Side-chain swaps in a minibinder against an HTH hxlR-type domain

The site on this HTH hxlR-type domain-containing protein from Eubacteriales posed a problem of mixed chemistry: a largely helical surface where aliphatic and aromatic side chains lay beside exposed backbone and charges of both signs. A binder had to cover the nonpolar parts while leaving the polar groups with partners or water. All structures and effects on binding described here were computed, and none was tested by experiment.

Target sequence: MKKEPCYLQDFGYERFETIVGMIGGKWKLRIIYMLAFHEVLRYGELKRLLAPITHKMLTNQLKELEKDGLIIRKEYPQVPPKVEYYLSEMGKGLRPVVKAMYEWIEKYDIE

Starting binder, 80 residues: SLEEEAKELKKQLNALMELIFILFAGFMKFIMGIDPNDDPEEIERVDDFYETMRKALLEKFKATRKELKKVKKKIKKENQ

Backbone model:
């Protein structure tokens, strides 16, 4: 393995800490996976798929993911109101990352 | 020496990154394999294990990175 320059290692550590903080929570990873698989989901559908998550926890997780730019909340102006969630372009960018992690684990038979 | 301390801290950071990556990949594999017939209590146990380990590893990573910054500042001052 080639030794990395010292000045680049500090940026790598900071960026790693940032991404772990943004997506590393158990509910955030599950939400991202559900939206990647189902493409678009309503709040109630997410709640059901992620049982036993509480309403409070799901609402907070969705707000944080939206604030970080990973998901889009779309409200349709109709009666009754329809609210949908889906991955943003940035959030969709995580699909290849997640797939690569899965393939790496499968290739080397890691538990 | 300060240089040896920095080298050891970098080694620890790299090891922690590998552990966190393995933890994430393993949890993603678990999530992808969840079946409607799976025991909800077992799913919760795996969720709790992941969250506990993630928090512990991330806290250690943050502390170790902070310590590396302190050591690098000391090296910079000695070289001035």
């Amino acid at each position: 393995m080639k030794k990395e320059p010292c000045y680049l290692q500090d940026f790598g550590y900071e960026r790693f800490e940032t991404i772990v903080g943004m997506i590393g929570g158990k509910w955030k990873l599950r939400i991202i996976y559900m939206l990647a698989f189902h493409e678009v989901l309503r709040y109630g559908e997410l709640k059901r798929l992620l049982a036993p998550i509480t309403h409070k926890m799901l609402t907070n997780q969705l707000k944080e993911l939206e604030k970080d730019g990973l998901i889009i909340r779309k409200e349709y102006p109709q009666v009754p109101p329809k609210v949908e969630y889906y991955l943003s372009e940035m959030g969709k960018g995580l699909r290849p990352v997640v797939k690569a992690m899965y393939e790496w684990i499968e290739k080397y038979d890691i538990e | 020496s300060l240089e040896e301390e920095a080298k050891e801290l970098k080694k620890q950071l790299n090891a922690l990154m590998e552990l966190i990556f393995i933890l994430f990949a393993g949890f993603m594999k678990f999530i992808m394999g969840i079946d409607p017939n799976d025991d909800p209590e077992e799913i919760e146990r795996v969720d709790d294990f992941y969250e506990t380990m993630r928090k512990a590893l991330l806290e250690k990573f943050k502390a170790t990175r902070k310590e590396l910054k302190k050591v690098k500042k000391k090296i910079k001052k000695e070289n001035q």

The binder met the site with two helices. Each candidate was made from, and compared with, the parent sequence, meaning the best design up to that point. Swaps always refer to the binder.

The first candidate combined p.Phe21Leu and p.Gly26His in the first helix. Phe21 had rested against target Met101 and Trp104, while Gly26 only grazed target Ile105. Computed binding went up, and this became the parent sequence. Leu21 lay against target Phe16 instead, and His26 reached target Ile105, Ile110 and Glu111, hydrogen-bonding to the backbone of the last two. Engaging the target's chain end plausibly helped, although neither swap was tried alone.

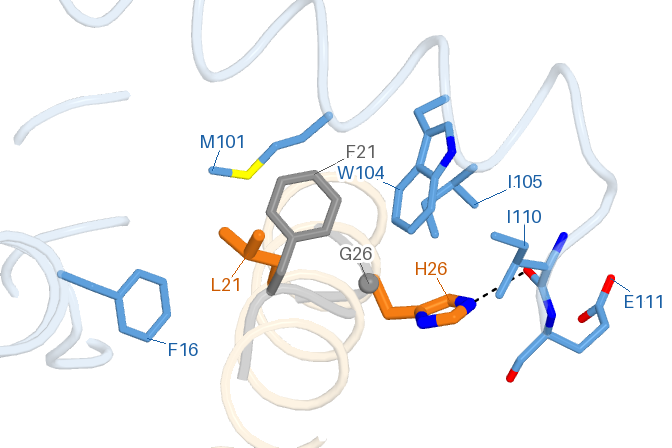
The p.Gly26His and p.Phe21Leu swaps near target Phe16, Met101, Trp104, Ile105, Ile110 and Glu111, with old side chains gray, new ones orange and target residues blue. Dashes in these pictures mark polar contacts in a single prediction; a bond that most other predictions lack is treated as absent in the text.

Next, p.Phe27Leu replaced a ring that lay against target Lys26 and Leu29. The candidate was a far poorer predicted binder and could not be placed reliably on the target. Leucine is also hydrophobic, so the size or flat face of phenylalanine probably mattered here.

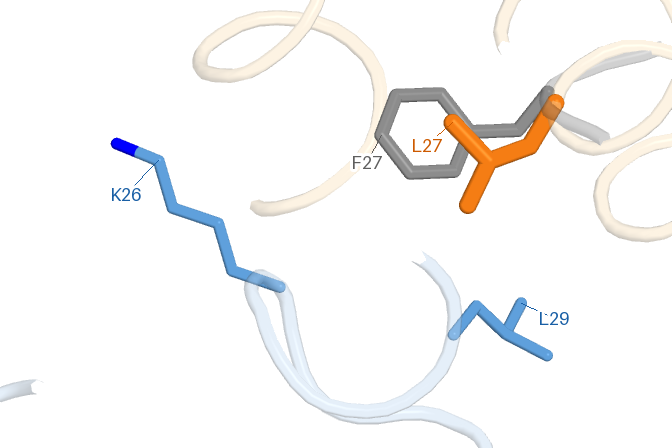
The p.Phe27Leu swap with target Lys26 and Leu29.

Another candidate paired p.Met17Gln with p.Lys55Asp. Met17 had touched target Tyr13 and Phe16, whereas Lys55 had no stable partner on the target. Computed binding went down sharply. No dependable complex emerged, leaving no contacts to show whether the added polarity, the charge reversal or their combination was responsible.

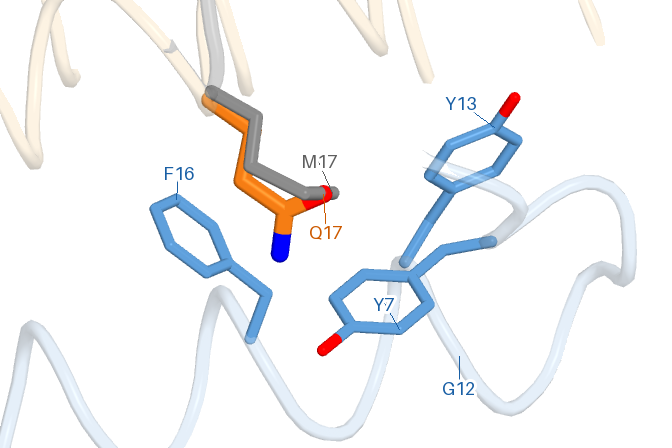
The p.Met17Gln swap, overlaid on the parent's pose, with target Tyr7, Gly12, Tyr13 and Phe16.

The single swap p.Met28Ile altered a side chain in contact with target Leu29 and Val98. It gave a better predicted binder and was carried forward. Ile28 kept target Val98 and exchanged Leu29 for Met101, suggesting that a compact, branched side chain fitted this nonpolar patch better than flexible methionine.

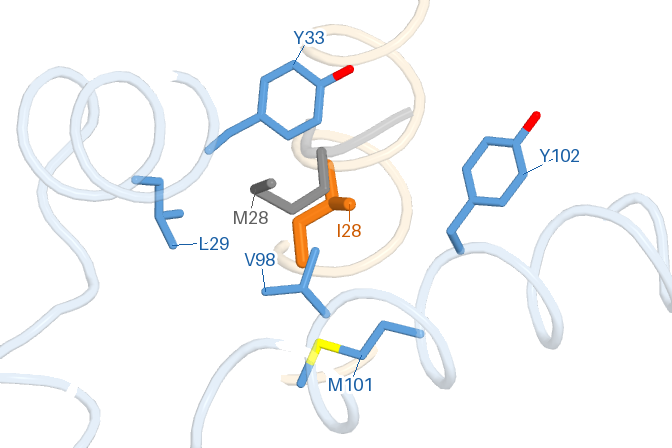
The p.Met28Ile swap among target Leu29, Tyr33, Val98, Met101 and Tyr102.

Then came p.Gly33Glu with p.Arg54Lys. Gly33 had made no lasting contact, and Arg54 had lain over target Gly24 and Gly25, hydrogen-bonding to the Gly24 backbone. Computed binding was essentially unchanged, so the parent sequence stayed. Glu33 hydrogen-bonded to target Tyr102 but approached the like-charged Glu106. Lys54 kept the backbone bond without reaching target Gly25, and binder Asp48 lost its salt bridge to target Lys26. Gains and losses may have cancelled.

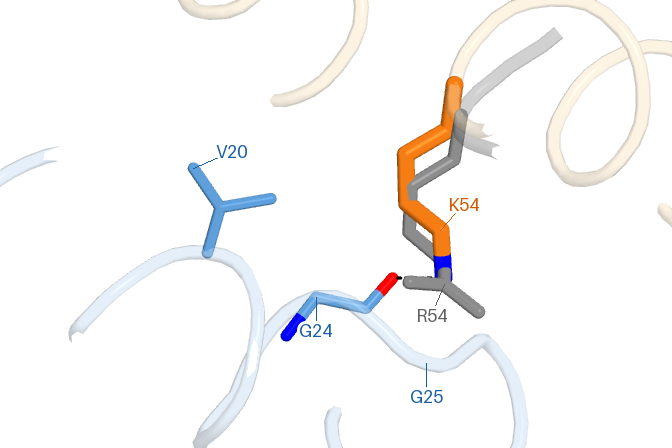
The p.Arg54Lys swap with target Val20, Gly24 and Gly25.

The swaps p.Met32Ile and p.Lys62His changed residues that touched target Tyr33 and Tyr102, and target Glu17, respectively. The result was a comparable predicted binder and was not retained. Ile32 met both tyrosines and His62 hydrogen-bonded to target Glu17, so each apparently filled its predecessor's role.

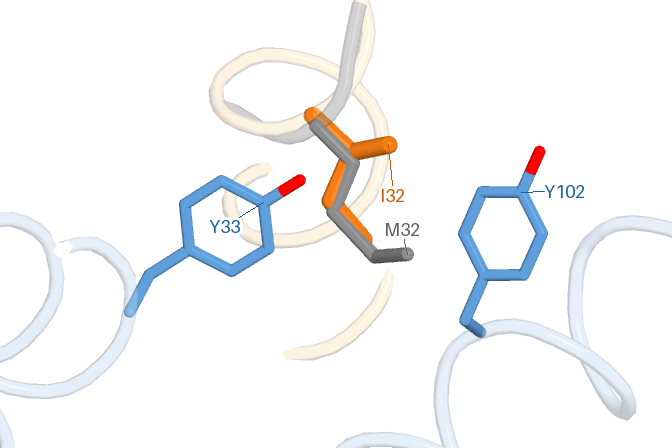
The p.Met32Ile swap with target Tyr33 and Tyr102.

One candidate carried p.Lys10Ile, p.Phe27Asp, p.Ile31Phe and p.Phe61Tyr. On the target, Lys10 had touched Tyr13; Phe27, Lys26 and Leu29; Ile31, Leu29, Arg30 and Tyr33; and Phe61, Tyr13, Phe16 and Glu17. Computed binding went down steeply, and the binder shifted. Ile10 met target Tyr7, Phe31 added target Val98, and Tyr61 bonded to the target Tyr13 backbone. Asp27 hydrogen-bonded to the backbone of target Gly25 and Lys26 but left Leu29. Losing the ring at position 27 was a likely contributor, given the leucine result.

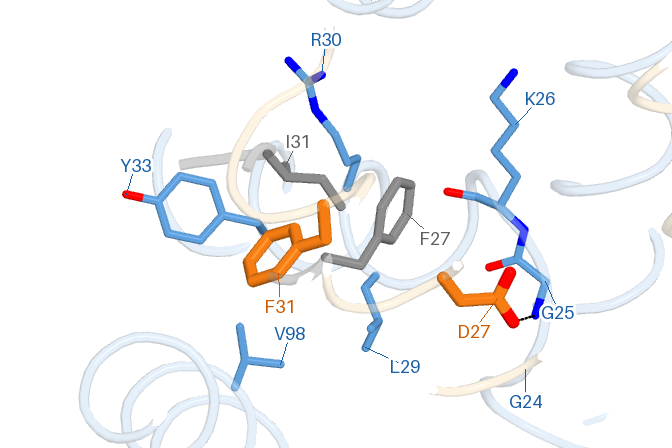
The p.Ile31Phe and p.Phe27Asp swaps with target Gly25, Lys26, Leu29, Arg30, Tyr33 and Val98.

The reversion p.Ile28Met was tried with p.Gly33Asn, p.Asp48Asn and p.Lys62Arg. Ile28 had contacted target Val98 and Met101, Gly33 nothing consistently, Asp48 target Lys26 through a salt bridge, and Lys62 target Glu17. This was a poorer predicted binder. Met28 returned from target Met101 to Leu29, Asn33 brushed target Tyr102, Asn48 held target Lys26 by a hydrogen bond only, and Arg62 formed a salt bridge with target Glu17. Undoing the earlier isoleucine gain may explain part of the decline.

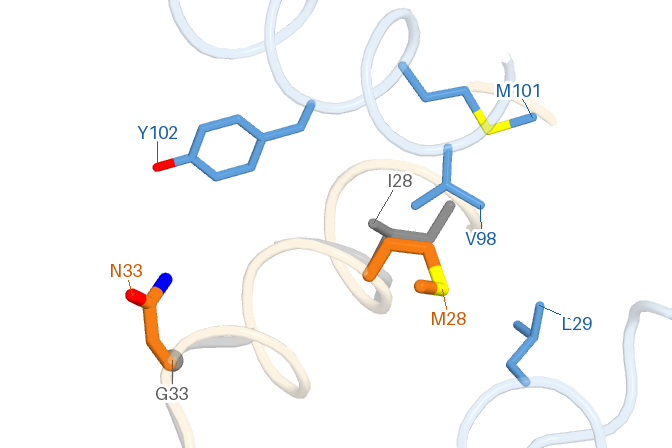
The p.Ile28Met and p.Gly33Asn swaps with target Leu29, Val98, Met101 and Tyr102.

Next, p.Met17Gln was joined by p.Glu51Asp and p.Arg65His. Met17 had touched target Tyr13 and Phe16, and Glu51 had bonded to the target Lys26 backbone. Arg65 had lain against target Tyr13 and Glu14 while forming a salt bridge with Glu17. Computed binding went down by a wide margin. With no trustworthy placement, the loss could not be traced to any one swap.

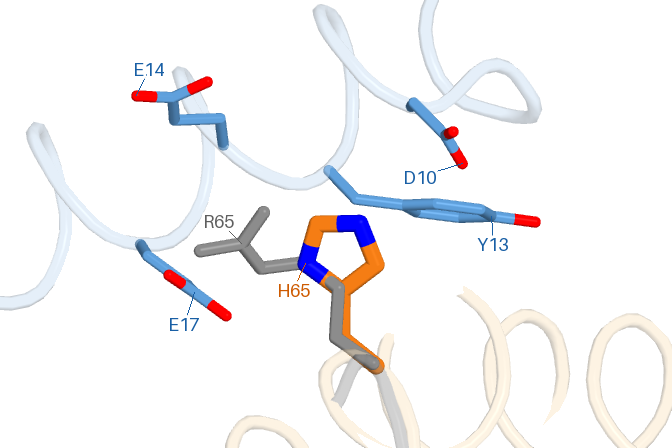
The p.Arg65His swap with target Asp10, Tyr13, Glu14 and Glu17.

A further candidate grouped p.Phe24Ile, p.Phe27Leu and p.Ile28Met. Phe24 had covered target Val20, Gly24 and Met101, Phe27 target Lys26 and Leu29, and Ile28 target Val98 and Met101. It was a much poorer predicted binder, with no well-defined complex. Since p.Phe27Leu had done as much alone, the result said little about position 24.

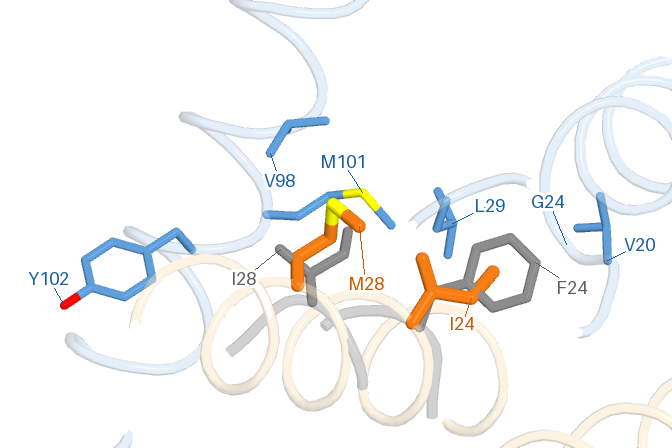
The p.Phe24Ile and p.Ile28Met swaps with target Val20, Gly24, Leu29, Val98, Met101 and Tyr102.

In another, p.Lys7Ala, p.Gly33Glu and p.Lys72Leu came together. Of the old residues, only Lys72 had a steady partner, a salt bridge to target Asp10. Computed binding went up, making this the parent sequence. Ala7 stayed off the target, Glu33 again bonded to target Tyr102 near Glu106, and Leu72 touched target Cys6. Binder Arg65 took up the bridge to target Asp10, while His26 lost its side-on contact with target Ile110. The new contacts at both ends of the site may have helped, but no swap was isolated.

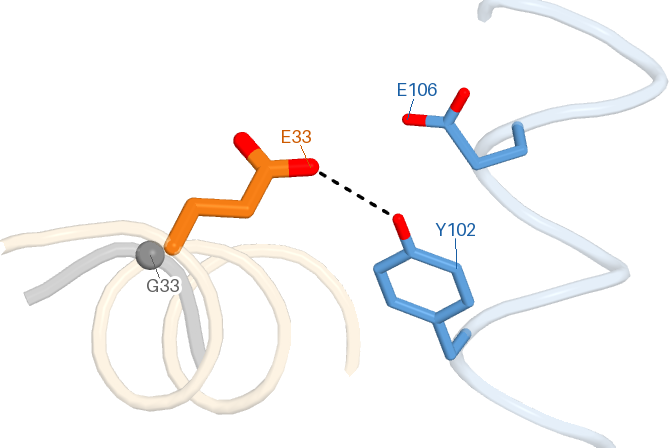
The p.Gly33Glu swap with target Tyr102 and Glu106.

The set p.Ile20Val, p.Ile28Phe, p.Arg54Lys and p.Phe61Arg followed. Ile20 had touched target Phe16 and Val20, Ile28 target Val98 and Met101, Arg54 target Gly24 and Gly25, and Phe61 target Tyr13, Phe16 and Glu17. Computed binding went down drastically, and the binder's position became uncertain. Crowding at position 28 or charge beside the target's aromatic rings could have contributed, though neither could be confirmed.

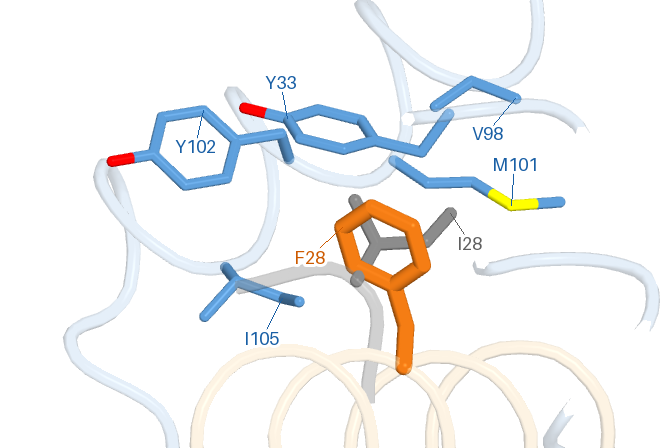
The p.Ile28Phe swap with target Tyr33, Val98, Met101, Tyr102 and Ile105.

Next were p.Lys10Leu, p.Ile31Ala and p.Lys69His. Lys10 had hydrogen-bonded to target Gln9, Ile31 had lain against target Leu29, Arg30 and Tyr33, and Lys69 had skimmed target Asp10. A far poorer predicted binder resulted. Leu10 met target Tyr7, Phe11 and Tyr13, but Ala31 scarcely reached target Arg30, His69 had no steady partner, and the bridge from binder Asp48 to target Lys26 disappeared. The space vacated at position 31 was a plausible cause, though both candidates that replaced Lys10 had fared badly.

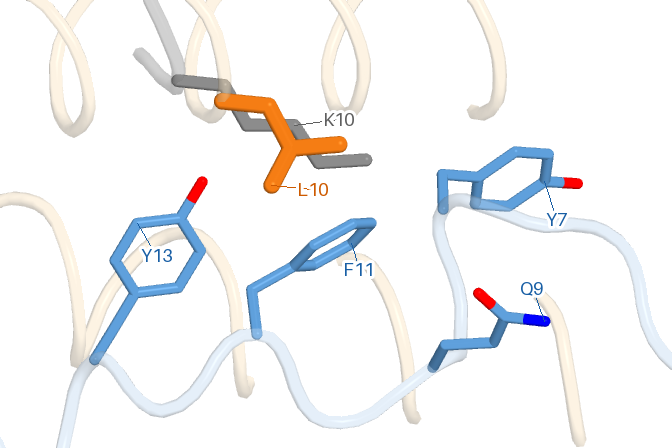
The p.Lys10Leu swap with target Tyr7, Gln9, Phe11 and Tyr13.

The swaps p.Leu21Met, p.Ile22Lys and p.Asp47Ser were then combined. Leu21 had contacted target Phe16, Ile22 target Trp104 and Ile110, and Asp47 target Lys26 and, by a salt bridge, Arg30. Computed binding held level, and the parent sequence was kept. Met21 added target Met101, Lys22 retained only target Trp104, and Ser47 gave up the bridge. The added nonpolar contact may have offset the losses.

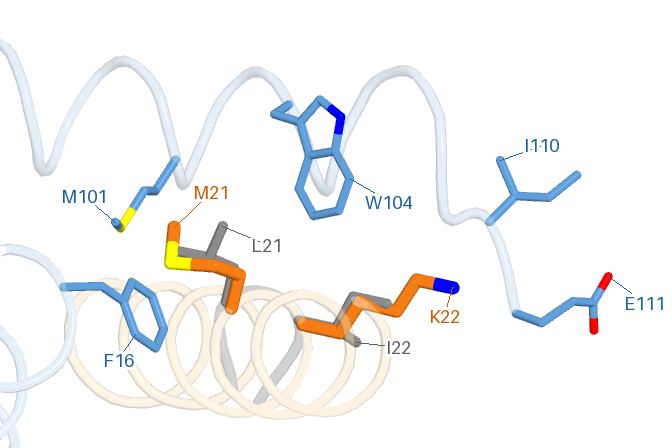
The p.Leu21Met and p.Ile22Lys swaps with target Phe16, Met101, Trp104, Ile110 and Glu111.

Another candidate brought together p.Phe24Ile, p.Ile34Glu, p.Glu51Asp and p.Lys62Arg. Phe24 now touched target Val20 and Gly24, the loop residue Ile34 nothing steadily, Glu51 target Lys26, and Lys62 target Glu17. This was a better predicted binder and became the parent sequence. Ile24 lay between target Val20 and Met101, and Asp51 preserved the bond to the target Lys26 backbone. Glu34 formed a salt bridge with target Arg30, as did Arg62 with target Glu17. Better charge matching offered a likely explanation, without singling out any swap.

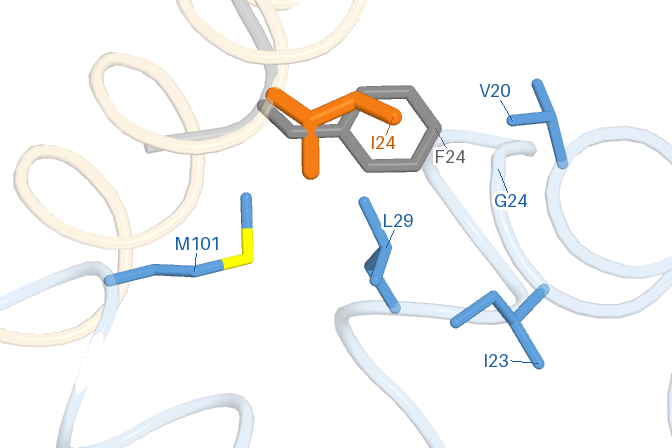
The p.Phe24Ile swap with target Val20, Ile23, Gly24, Leu29 and Met101.

Then p.Pro40Ile, at a position without steady target contact, accompanied p.Arg65His, where arginine met target Tyr13, Glu14 and Glu17. Computed binding scarcely moved, and neither swap was kept. Ile40 remained away from the target, while His65 kept the same neighbors and replaced the salt bridge to target Glu17 with a hydrogen bond. That apparently sufficed, perhaps because binder Arg62 also served this carboxylate.

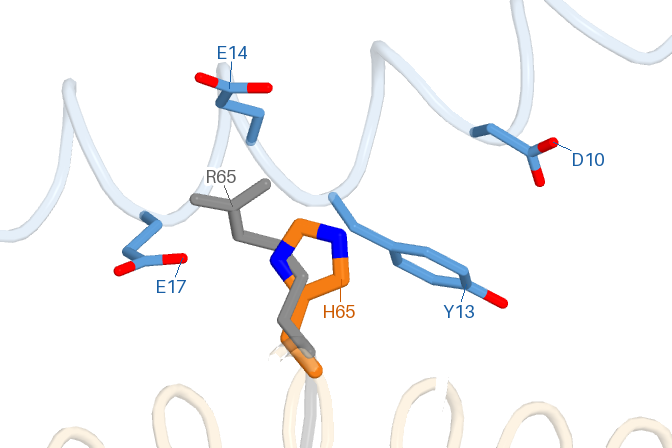
The p.Arg65His swap beside target Asp10, Tyr13, Glu14 and Glu17.

On its own, p.Met17Gln replaced a methionine now touching target Leu8, Tyr13 and Phe16. The candidate was a similar predicted binder and was not adopted. Gln17 retained only target Phe16, so the other contacts seemed dispensable here. The earlier losses involving this swap may therefore have depended on its companion swaps or on the older parent sequence.

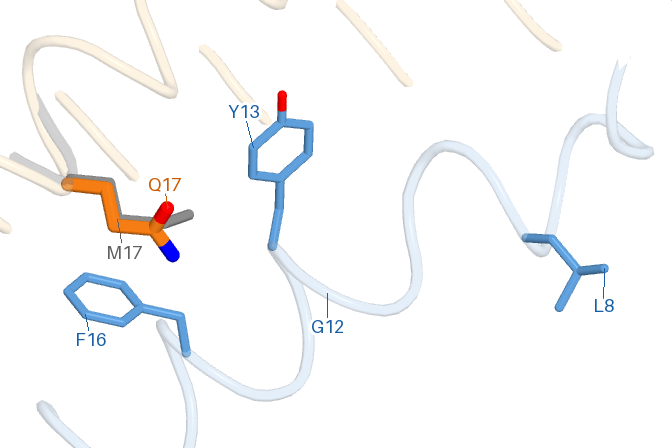
The p.Met17Gln swap with target Leu8, Gly12, Tyr13 and Phe16.

The swap p.Ile43Val shortened a side chain that only brushed target Arg30. Computed binding stayed about the same, and the parent sequence stood. Val43 made equally marginal contact, as expected for a peripheral position, although binder Asp47 no longer rested against target Lys26.

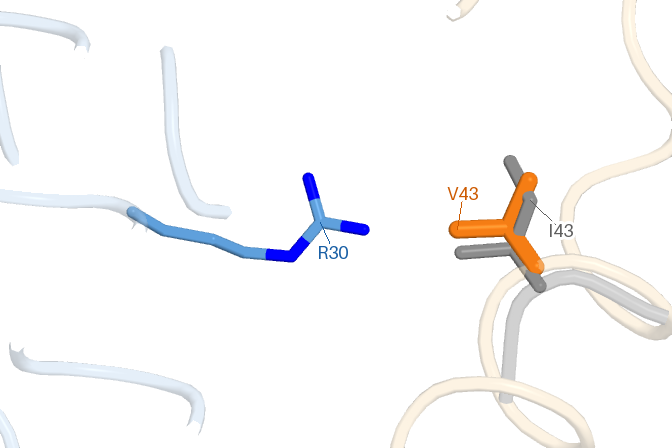
The p.Ile43Val swap with target Arg30.

The best design overall carried p.Lys7Ala, p.Phe21Leu, p.Phe24Ile, p.Gly26His, p.Met28Ile, p.Gly33Glu, p.Ile34Glu, p.Glu51Asp, p.Lys62Arg and p.Lys72Leu. It was a far better predicted binder than the start, with a confidently modeled interface.

Final binder: SLEEEAAELKKQLNALMELILILIAHFIKFIMEEDPNDDPEEIERVDDFYDTMRKALLEKFRATRKELKKVLKKIKKENQ

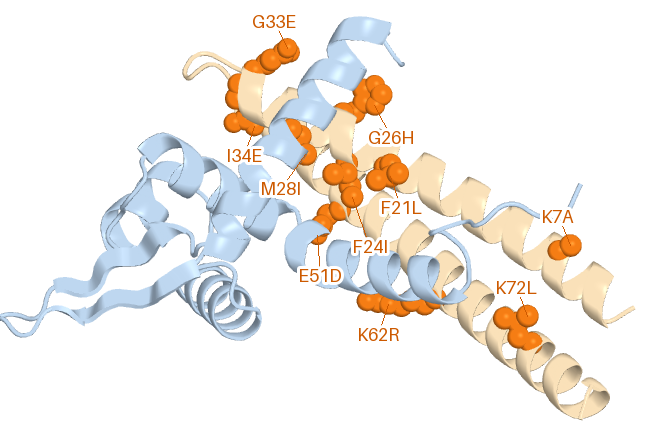
The whole final complex, with the target pale blue, the binder pale orange and side chains that differ from the start as orange spheres.

The predictions favored a nonpolar center with matched polar groups around it. The clearest preferences in the binder were Phe27 against target Lys26 and Leu29, and branched Ile28 against target Val98 and Met101. Evidence from combined swaps supported aliphatic residues at binder positions 21, 24 and 31, Phe61 beside target Tyr13 and Phe16, and His26 reaching the target's chain end. Favored designs also set binder carboxylates at 34, 47, 48 and 51 toward target Lys26 and Arg30, hydrogen-bond donors at 50 and 54 toward the target Gly24 backbone, and cations or donors at 62 and 65 toward target Glu17. Binder positions 17, 32 and 43 accepted the substitutes tried in at least one setting. The predictions argued most firmly against removing the ring at binder position 27, and more tentatively against methionine or phenylalanine at 28, alanine at 31, arginine at 61 and nonpolar replacements for Lys10.